The target, a bacterial polymer-forming cytoskeletal protein: MQPSIGPESQKFSLFGKGSKIKGTFYLKGVTRLSSIVEGEIIMEDDEDLSIEREGEVKGLIKCFNLNIYGKLEGEIEARGKVTIYPSATFLGKINAQSISIHPGAQINMEGHTLL

The starting antibody Fv, numbered sequentially along each chain: VH: EVQLVQSGAEVKKPGSSVKVSCKASGGTFGTYFTNWVRQAPGQGLEWMGGILANAGITNYAQKFQGRVTITADESTSTAYMELSSLRSEDTAVYFCARNDVSYKEIKIIWGQGTMVTVSS VL: QSVLTQPPSASGTPGLRVTISCSGSSSNIGRNFVNWYQHLPGTAPKLLIHSNNYRPSGVPDRFSGSKSGTSASLAISGLQSEDEADYYCAANDNKLWANVFGGGTKLTVL

Structure prediction before any mutation:
């Protein structure tokens, strides 16, 4: 009998396309959001958070690293790097250690890095 | 490995302007926020402002609003800080600094500093 | 005039522990991350602690950071003579929309 090698052997969170959820979410593990989220997303570890192309978030994100491919409206408080990719739309404020914006992103934002 | 290299020391008269450059080498430029910080003799560190070149975003500390202009040239990977209406209290070492994050490691890369002396 | 308040000086005995305080407000330390710097004359500042309590690689584990409410603290255990330096806290301030530094603490090792 061979051991199972599947998603359950890895720590991660996946919020699938087509879902709409509202609330405050305390998450661990690498997290990918393809859903519509209204509220607060709070990463309780230093794993990467990604808003995928189909994902939309309105509210507050607290995390280490954040990758934005989809839509975000609100505030970001990141201990690490926020990367805004060409497909992304961002409206709001960023407090982060580092901010990287790729050409093509649609942005209307205020941003600071913490020295 | 990114390095920030600043322009050389300057001696200026009160009422004039100074423009300090900060060239990034060994990496990308316009997608990273470049900050300006100064330290007057016997004083602490003081943030002046910063620029994110490819988004056209600048931020200025309120104390310097109206006297400081921060710009960038992406073709030369260089940020600039210009301080006008200089006073003797503007005598300081001026640093540029930028954040870099890799593999959950945070680095803040500082330029070597530029001494600006304002004397009559 | 610093937005964040630090004692202007501190002293400690080799081998013992010293703490350096940093007092702010709800618009800065109360909601934003705190960084700590060591600054030696003639050099650029060196990052000791980021994100309240994270230590970059290459920083000895005797340096630690903490945050409670609107205040932050840098602790140095096993104090050594080379720790004699200026120390600064830093945070973003959402009201001023700025990076703010503490006034600095000159640490003397006795």
């Amino acid at each position: 009998m061979q051991p199972s090698i599947g998603p359950e052997s890895q720590k991660f969170s996946l919020f699938g396309k087509g879902s709409k959820i509202k609330g405050t979410f305390y998450l661990k593990g690498v997290t990918r959001l393809s859903s519509i989220v209204e509220g607060e997303i709070i990463m309780e570890d230093d794993e990467d958070l990604s808003i995928e192309r189909e994902g939309e978030v309105k509210g507050l994100i607290k995390c280490f690293n954040l990758n934005i491919y989809g839509k975000l409206e609100g505030e970001i408080e990141a201990r690490g790097k926020v990367t805004i990719y060409p497909s992304a739309t961002f409206l709001g404020k960023i407090n982060a250690q580092s901010i990287s914006i790729h050409p093509g992103a649609q942005i209307n934002m205020e941003g600071h890095t913490l020295l | 490995e990114v390095q920030l290299v600043q322009s050389g020391a300057e001696v200026k008269k009160p009422g004039s302007s100074v423009k300090v450059s900060c060239k990034a080498s060994g990496g990308t430029f316009g997608t990273y926020f470049t900050n300006w910080v100064r330290q007057a003799p016997g004083q602490g560190l003081e943030w002046m402002g910063g620029i994110l070149a490819n988004a056209g975003i600048t931020n200025y500390a309120q104390k310097f609003q109206g006297r400081v202009t921060i710009t960038a040239d992406e073709s030369t990977s260089t940020a600039y800080m210009e301080l006008s209406s200089l006073r003797s209290e503007d005598t300081a070492v001026y640093f540029c600094a930028r954040n870099d994050v890799s593999y959950k490691e945070i680095k803040i890369i500082w330029g070597q500093g530029t001494m600006v002396t304002v004397s009559s | 005039q610093s937005v964040l308040t630090q004692p202007p000086s501190a002293s400690g005995t080799p081998g013992l522990r010293v703490t350096i305080s940093c007092s702010g407000s709800s618009s800065n330390i109360g909601r934003n991350f705190v960084n700590w710097y060591q600054h030696l004359p003639g050099t650029a500042p060196k990052l000791l602690i980021h994100s309240n309590n994270y230590r970059p690689s290459g920083v000895p584990d005797r340096f630690s950071g903490s945050k409670s409410g609107t205040s932050a603290s840098l602790a140095i255990s096993g104090l050594q003579s080379e720790d004699e330096a200026d120390y600064y806290c830093a945070a973003n301030d959402n009201k001023l929309w700025a990076n703010v530094f503490g006034g600095g603490t000159k640490l003397t090792v006795l």

The site combines the target's C-terminal stretch, ending at L115, with a neighbouring patch around F64 and R79 that is flanked by acidic residues. Antibody residues are marked VH or VL, and the parent is the best design so far. All structures and outcomes here come from model predictions, and none has been measured.

The first design, VH K104R + VH I106Y + VL W97Q, is predicted to bind much worse. Its pose is uncertain, so only the parent's contacts offer clues. There, VH K104 forms a salt bridge with target E47, VH I106 touches target F64, R79 and Q97, and VL W97 covers target K93 and E110 to H112. Arginine keeps the charge, but glutamine cannot replace tryptophan's broad surface.

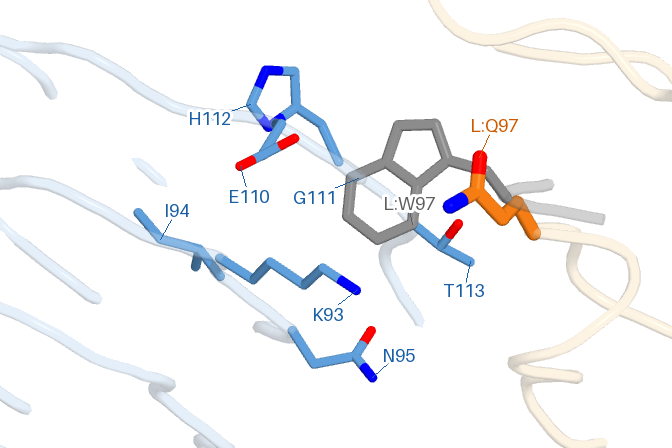
VL W97Q, old side chain gray and new orange, with target K93, E110 and H112 in blue. Each close-up shows one of several predicted models, with close polar atoms joined by dashes; the text goes by what most predictions agree on, which may be fewer bonds.

With VH Y32T + VH K104W + VL A91M, predicted affinity is far lower, again without a reliable pose. VH Y32 and VL A91 only graze the target in the parent. Tryptophan removes the positive charge facing target D46 and E47, a plausible cost.

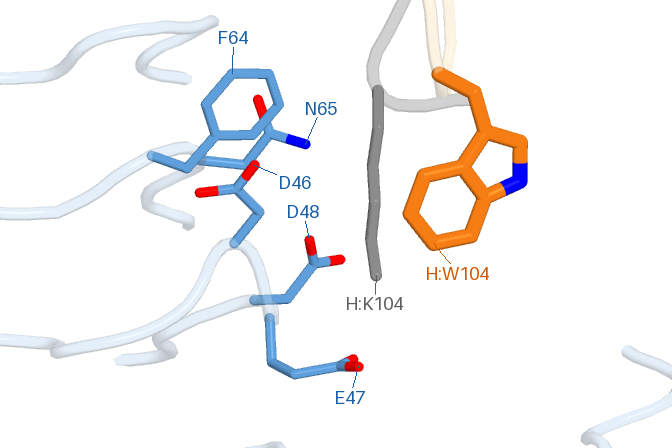
VH K104W beside target D46, E47 and F64.

VH F33W + VH V101F + VH I106Y is expected to reduce affinity. All three enlarge side chains already touching the target, including VH F33 against target G111 and T113. Crowding is possible, but the model cannot place this variant confidently.

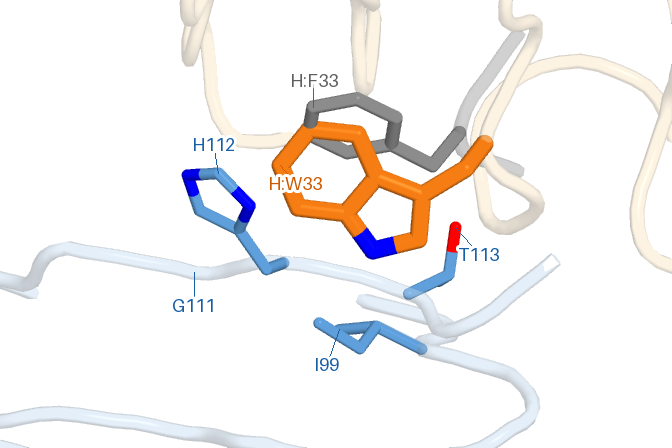
VH F33W, overlaid on the parent's pose, near target G111 and T113.

VH Y32H + VH N99D is predicted to bind far worse, and its pose is unresolved. The parent's VH N99 hydrogen-bonds to the backbone of target Q97 and L114. Aspartate has a similar shape, but its charge may be hard to bury there.

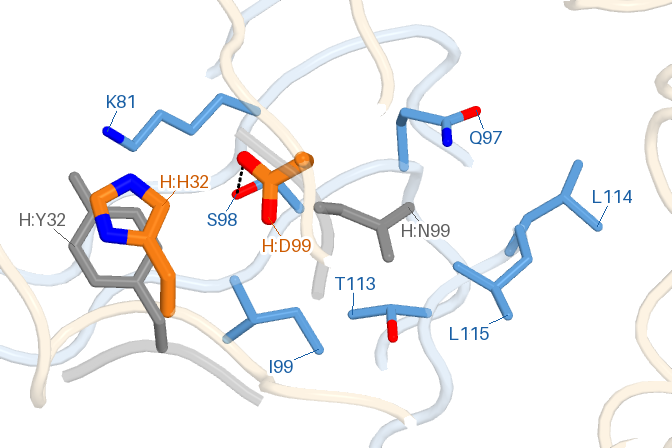
VH N99D and VH Y32H near target Q97, S98 and L114.

For VH L52Y + VH I106D, predicted affinity is much lower, with no dependable pose. VH L52 normally rests on target I99, and VH I106 on target F64. Extra bulk at the former or a charge at the latter could spoil these hydrophobic contacts.

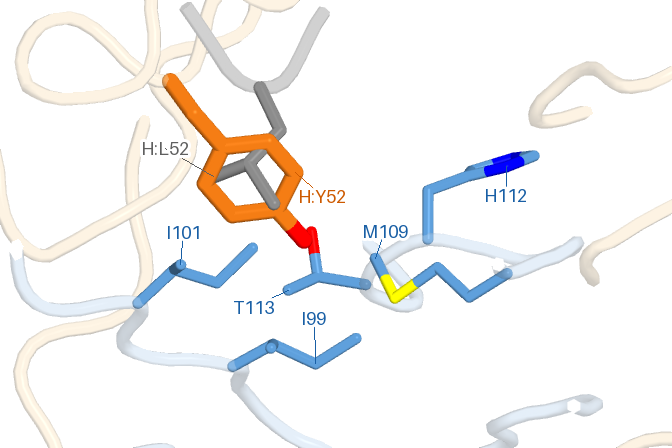
VH L52Y near target I99, I101 and M109.

VH I106M + VL N35H + VL A91L is expected to reduce affinity sharply and cannot be placed reliably. In the parent, VL N35 hydrogen-bonds to the backbone of target L115, and VL A91 brushes target L114. Larger residues may leave this tail too little room.

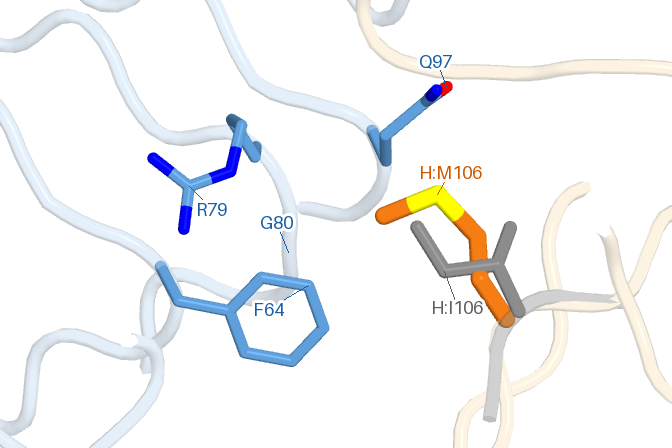
VH I106M, overlaid on the parent's pose, near target F64, R79 and Q97.

Next, VH I57T + VL N35P is predicted to bind worse. The pose is uncertain, but threonine offers target M109 less hydrophobic surface, and proline cannot donate a hydrogen bond to target L115.

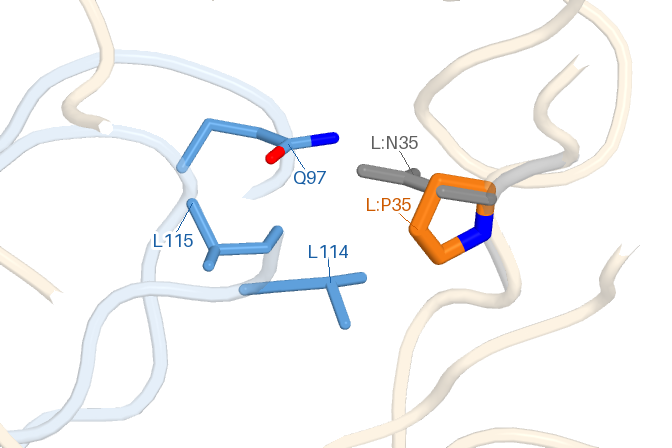
VL N35P, overlaid on the parent's pose, beside target L114 and L115.

Predicted affinity is lower for VH N35L + VL Y54G, which also lacks a trustworthy pose. Leucine cannot make VH N35's hydrogen bond to target T113, and glycine removes the ring lying against target R79. Either loss could matter.

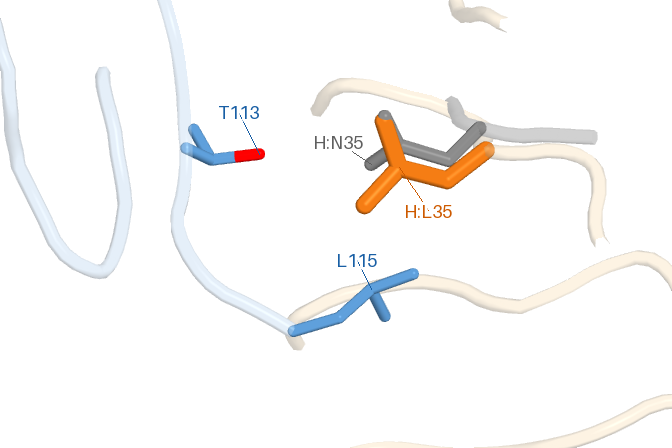
VH N35L beside target T113 and L115.

VH N59L + VH N99D + VL N35L is predicted to bind much worse, with its placement in doubt. Each replaced asparagine bonds to target backbone, VH N59 at target G111. Neither leucine nor aspartate has a side-chain donor to do the same.

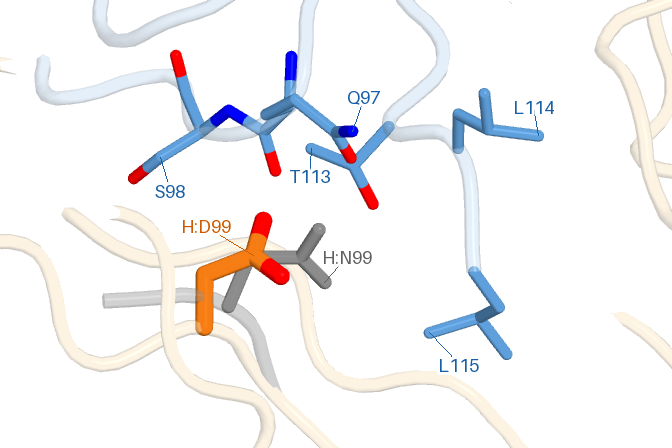
VH N99D, overlaid on the parent's pose, near target Q97 and L114.

VL N32H + VL N99T is expected to enhance affinity greatly and becomes the parent. VL H32 hydrogen-bonds to target E77, where the asparagine bonded to target N95. VL T99 trades bonds with the backbone of target T113 and L115 for a backbone hydrogen bond with target H112. VH N99 also takes over from VH N35 in bonding to target T113. The tail may be settling into a better fit, though neither mutation can be credited alone.

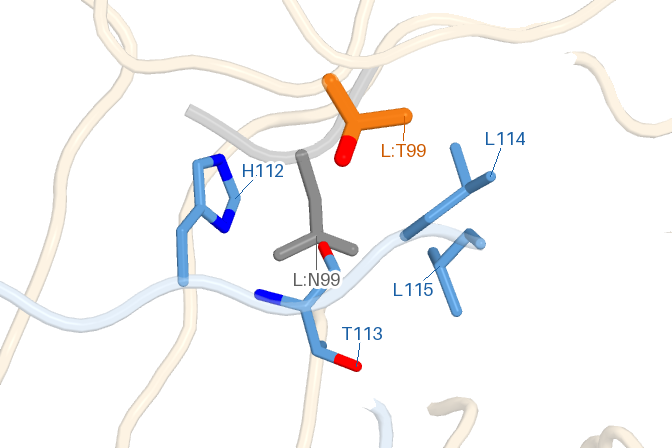
VL N99T beside target H112, T113 and L115.

Predicted affinity is higher with VH S102E + VH I108S, and both are carried forward. VH 102 makes no steady target contact before or after, and serine gives up VH I108's contact with target L115. VH I57 and VH N59 gain contacts with target G111 and H112 while VH N99 loses hydrogen bonds, so the contacts do not clearly explain the gain.

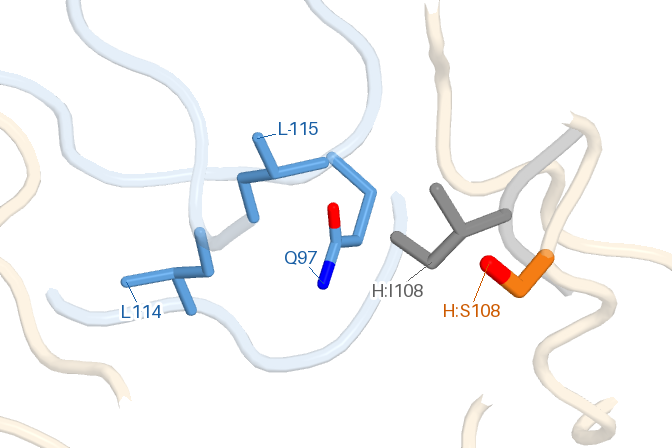
VH I108S near target Q97, L114 and L115.

VH V101F + VL A98I is predicted to bind far worse. VH V101 sits against target F64, G80, K81 and Q97. Phenylalanine loses target K81, and neighbouring VH I106 loses target F64, suggesting that the ring disturbs a snug fit. VL 98 only skims target H112 either way.

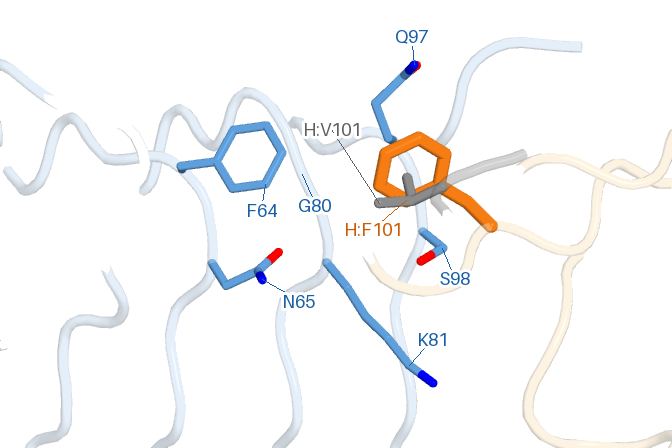
VH V101F among target F64, G80, K81 and Q97.

VH Y32L + VL Y54S is expected to reduce affinity. Leucine barely reaches target S98, where the tyrosine rested, and serine lets go of target R79. VH T31 also loses its backbone hydrogen bonds with target S98 and I99, so the VH ring may help position that loop.

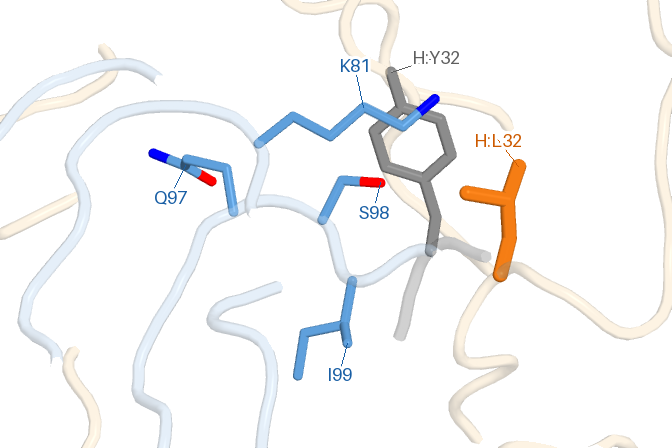
VH Y32L near target Q97, S98 and I99.

VH N99G + VH S108I + VL F33Y is predicted to bind better and becomes the parent. Glycine gives up the hydrogen bond to target L114, the restored isoleucine meets target L115 again, and tyrosine reaches target E77 as well as R79. VH I106 gains contacts with target R79 and Q97. Glycine may let the loop settle closer, which suggests that aspartate's earlier problem, if any, was more than a lost bond.

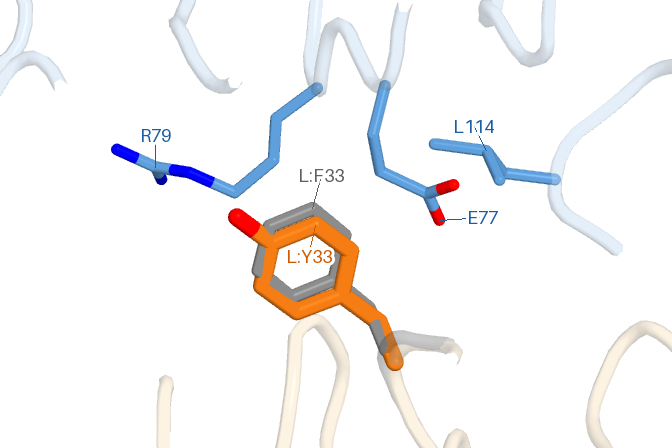
VL F33Y beside target E77 and R79.

With VL R31H + VL A90K, predicted affinity is lower. Histidine replaces the salt bridge to target E75 with hydrogen bonds to target E75 and K62. Lysine bonds to the backbone of target L115, which alanine hardly touched, but VL N35 and VL Y37 stop packing against that leucine. The new contacts apparently fail to repay those lost.

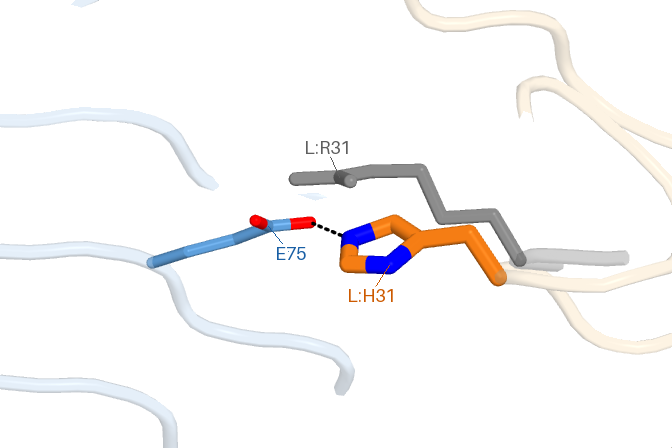
VL R31H beside target E75.

VL N92K + VL T99F is expected to reduce affinity greatly. VL N92 hydrogen-bonds to target N95, H112 and T113, and VL T99 to target H112. The replacements still touch the target but make none of those bonds, which probably explains the drop.

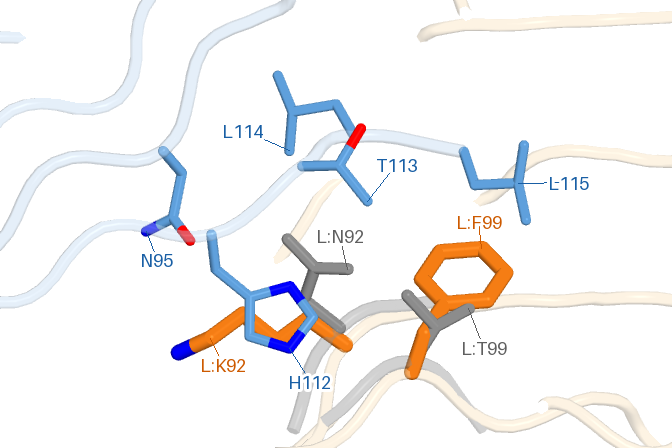
VL N92K and VL T99F around target N95, H112 and T113.

The best design overall carries VH N99G + VH S102E + VL N32H + VL F33Y + VL N99T. It has a confident pose and is predicted to bind far better than the start.

Its sequences: VH: EVQLVQSGAEVKKPGSSVKVSCKASGGTFGTYFTNWVRQAPGQGLEWMGGILANAGITNYAQKFQGRVTITADESTSTAYMELSSLRSEDTAVYFCARGDVEYKEIKIIWGQGTMVTVSS VL: QSVLTQPPSASGTPGLRVTISCSGSSSNIGRHYVNWYQHLPGTAPKLLIHSNNYRPSGVPDRFSGSKSGTSASLAISGLQSEDEADYYCAANDNKLWATVFGGGTKLTVL

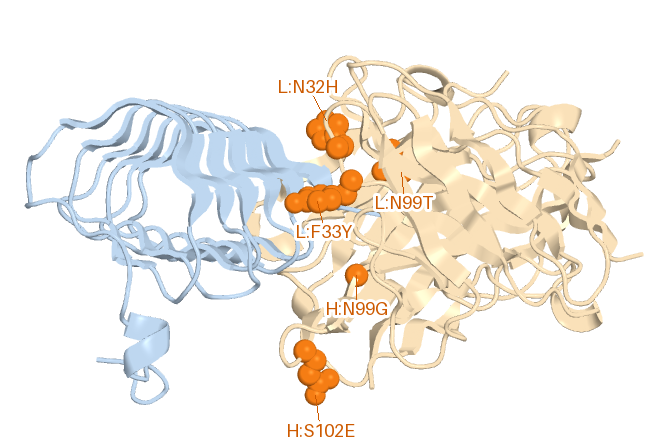
The final complex, target pale blue and antibody pale orange, with side chains changed from the start as orange spheres.

Since mutations always came in groups, lessons about single positions are inferences. Around the target's tail, the predictions favor compact polar residues: VL N92 and VL T99 at target H112, and VL N35, alongside VL Y37, at the backbone of target L115. VH F33 and VL W97 supply aromatic cover nearby, while VH 99 does well as glycine.

Elsewhere, they favor aliphatic VH V101 and VH I106 at target F64, and tyrosines at VH 32 against target S98 and at VL 33 and VL 54 against target R79. The acidic flanks suit positive charges or hydrogen-bond donors: VH K104 for target E47, VL R31 for target E75 and VL H32 for target E77. The changes to avoid are added bulk beside the tail or target F64, aspartate at VH 99 or VH 106, and removal of the rings and salt bridges that line the site.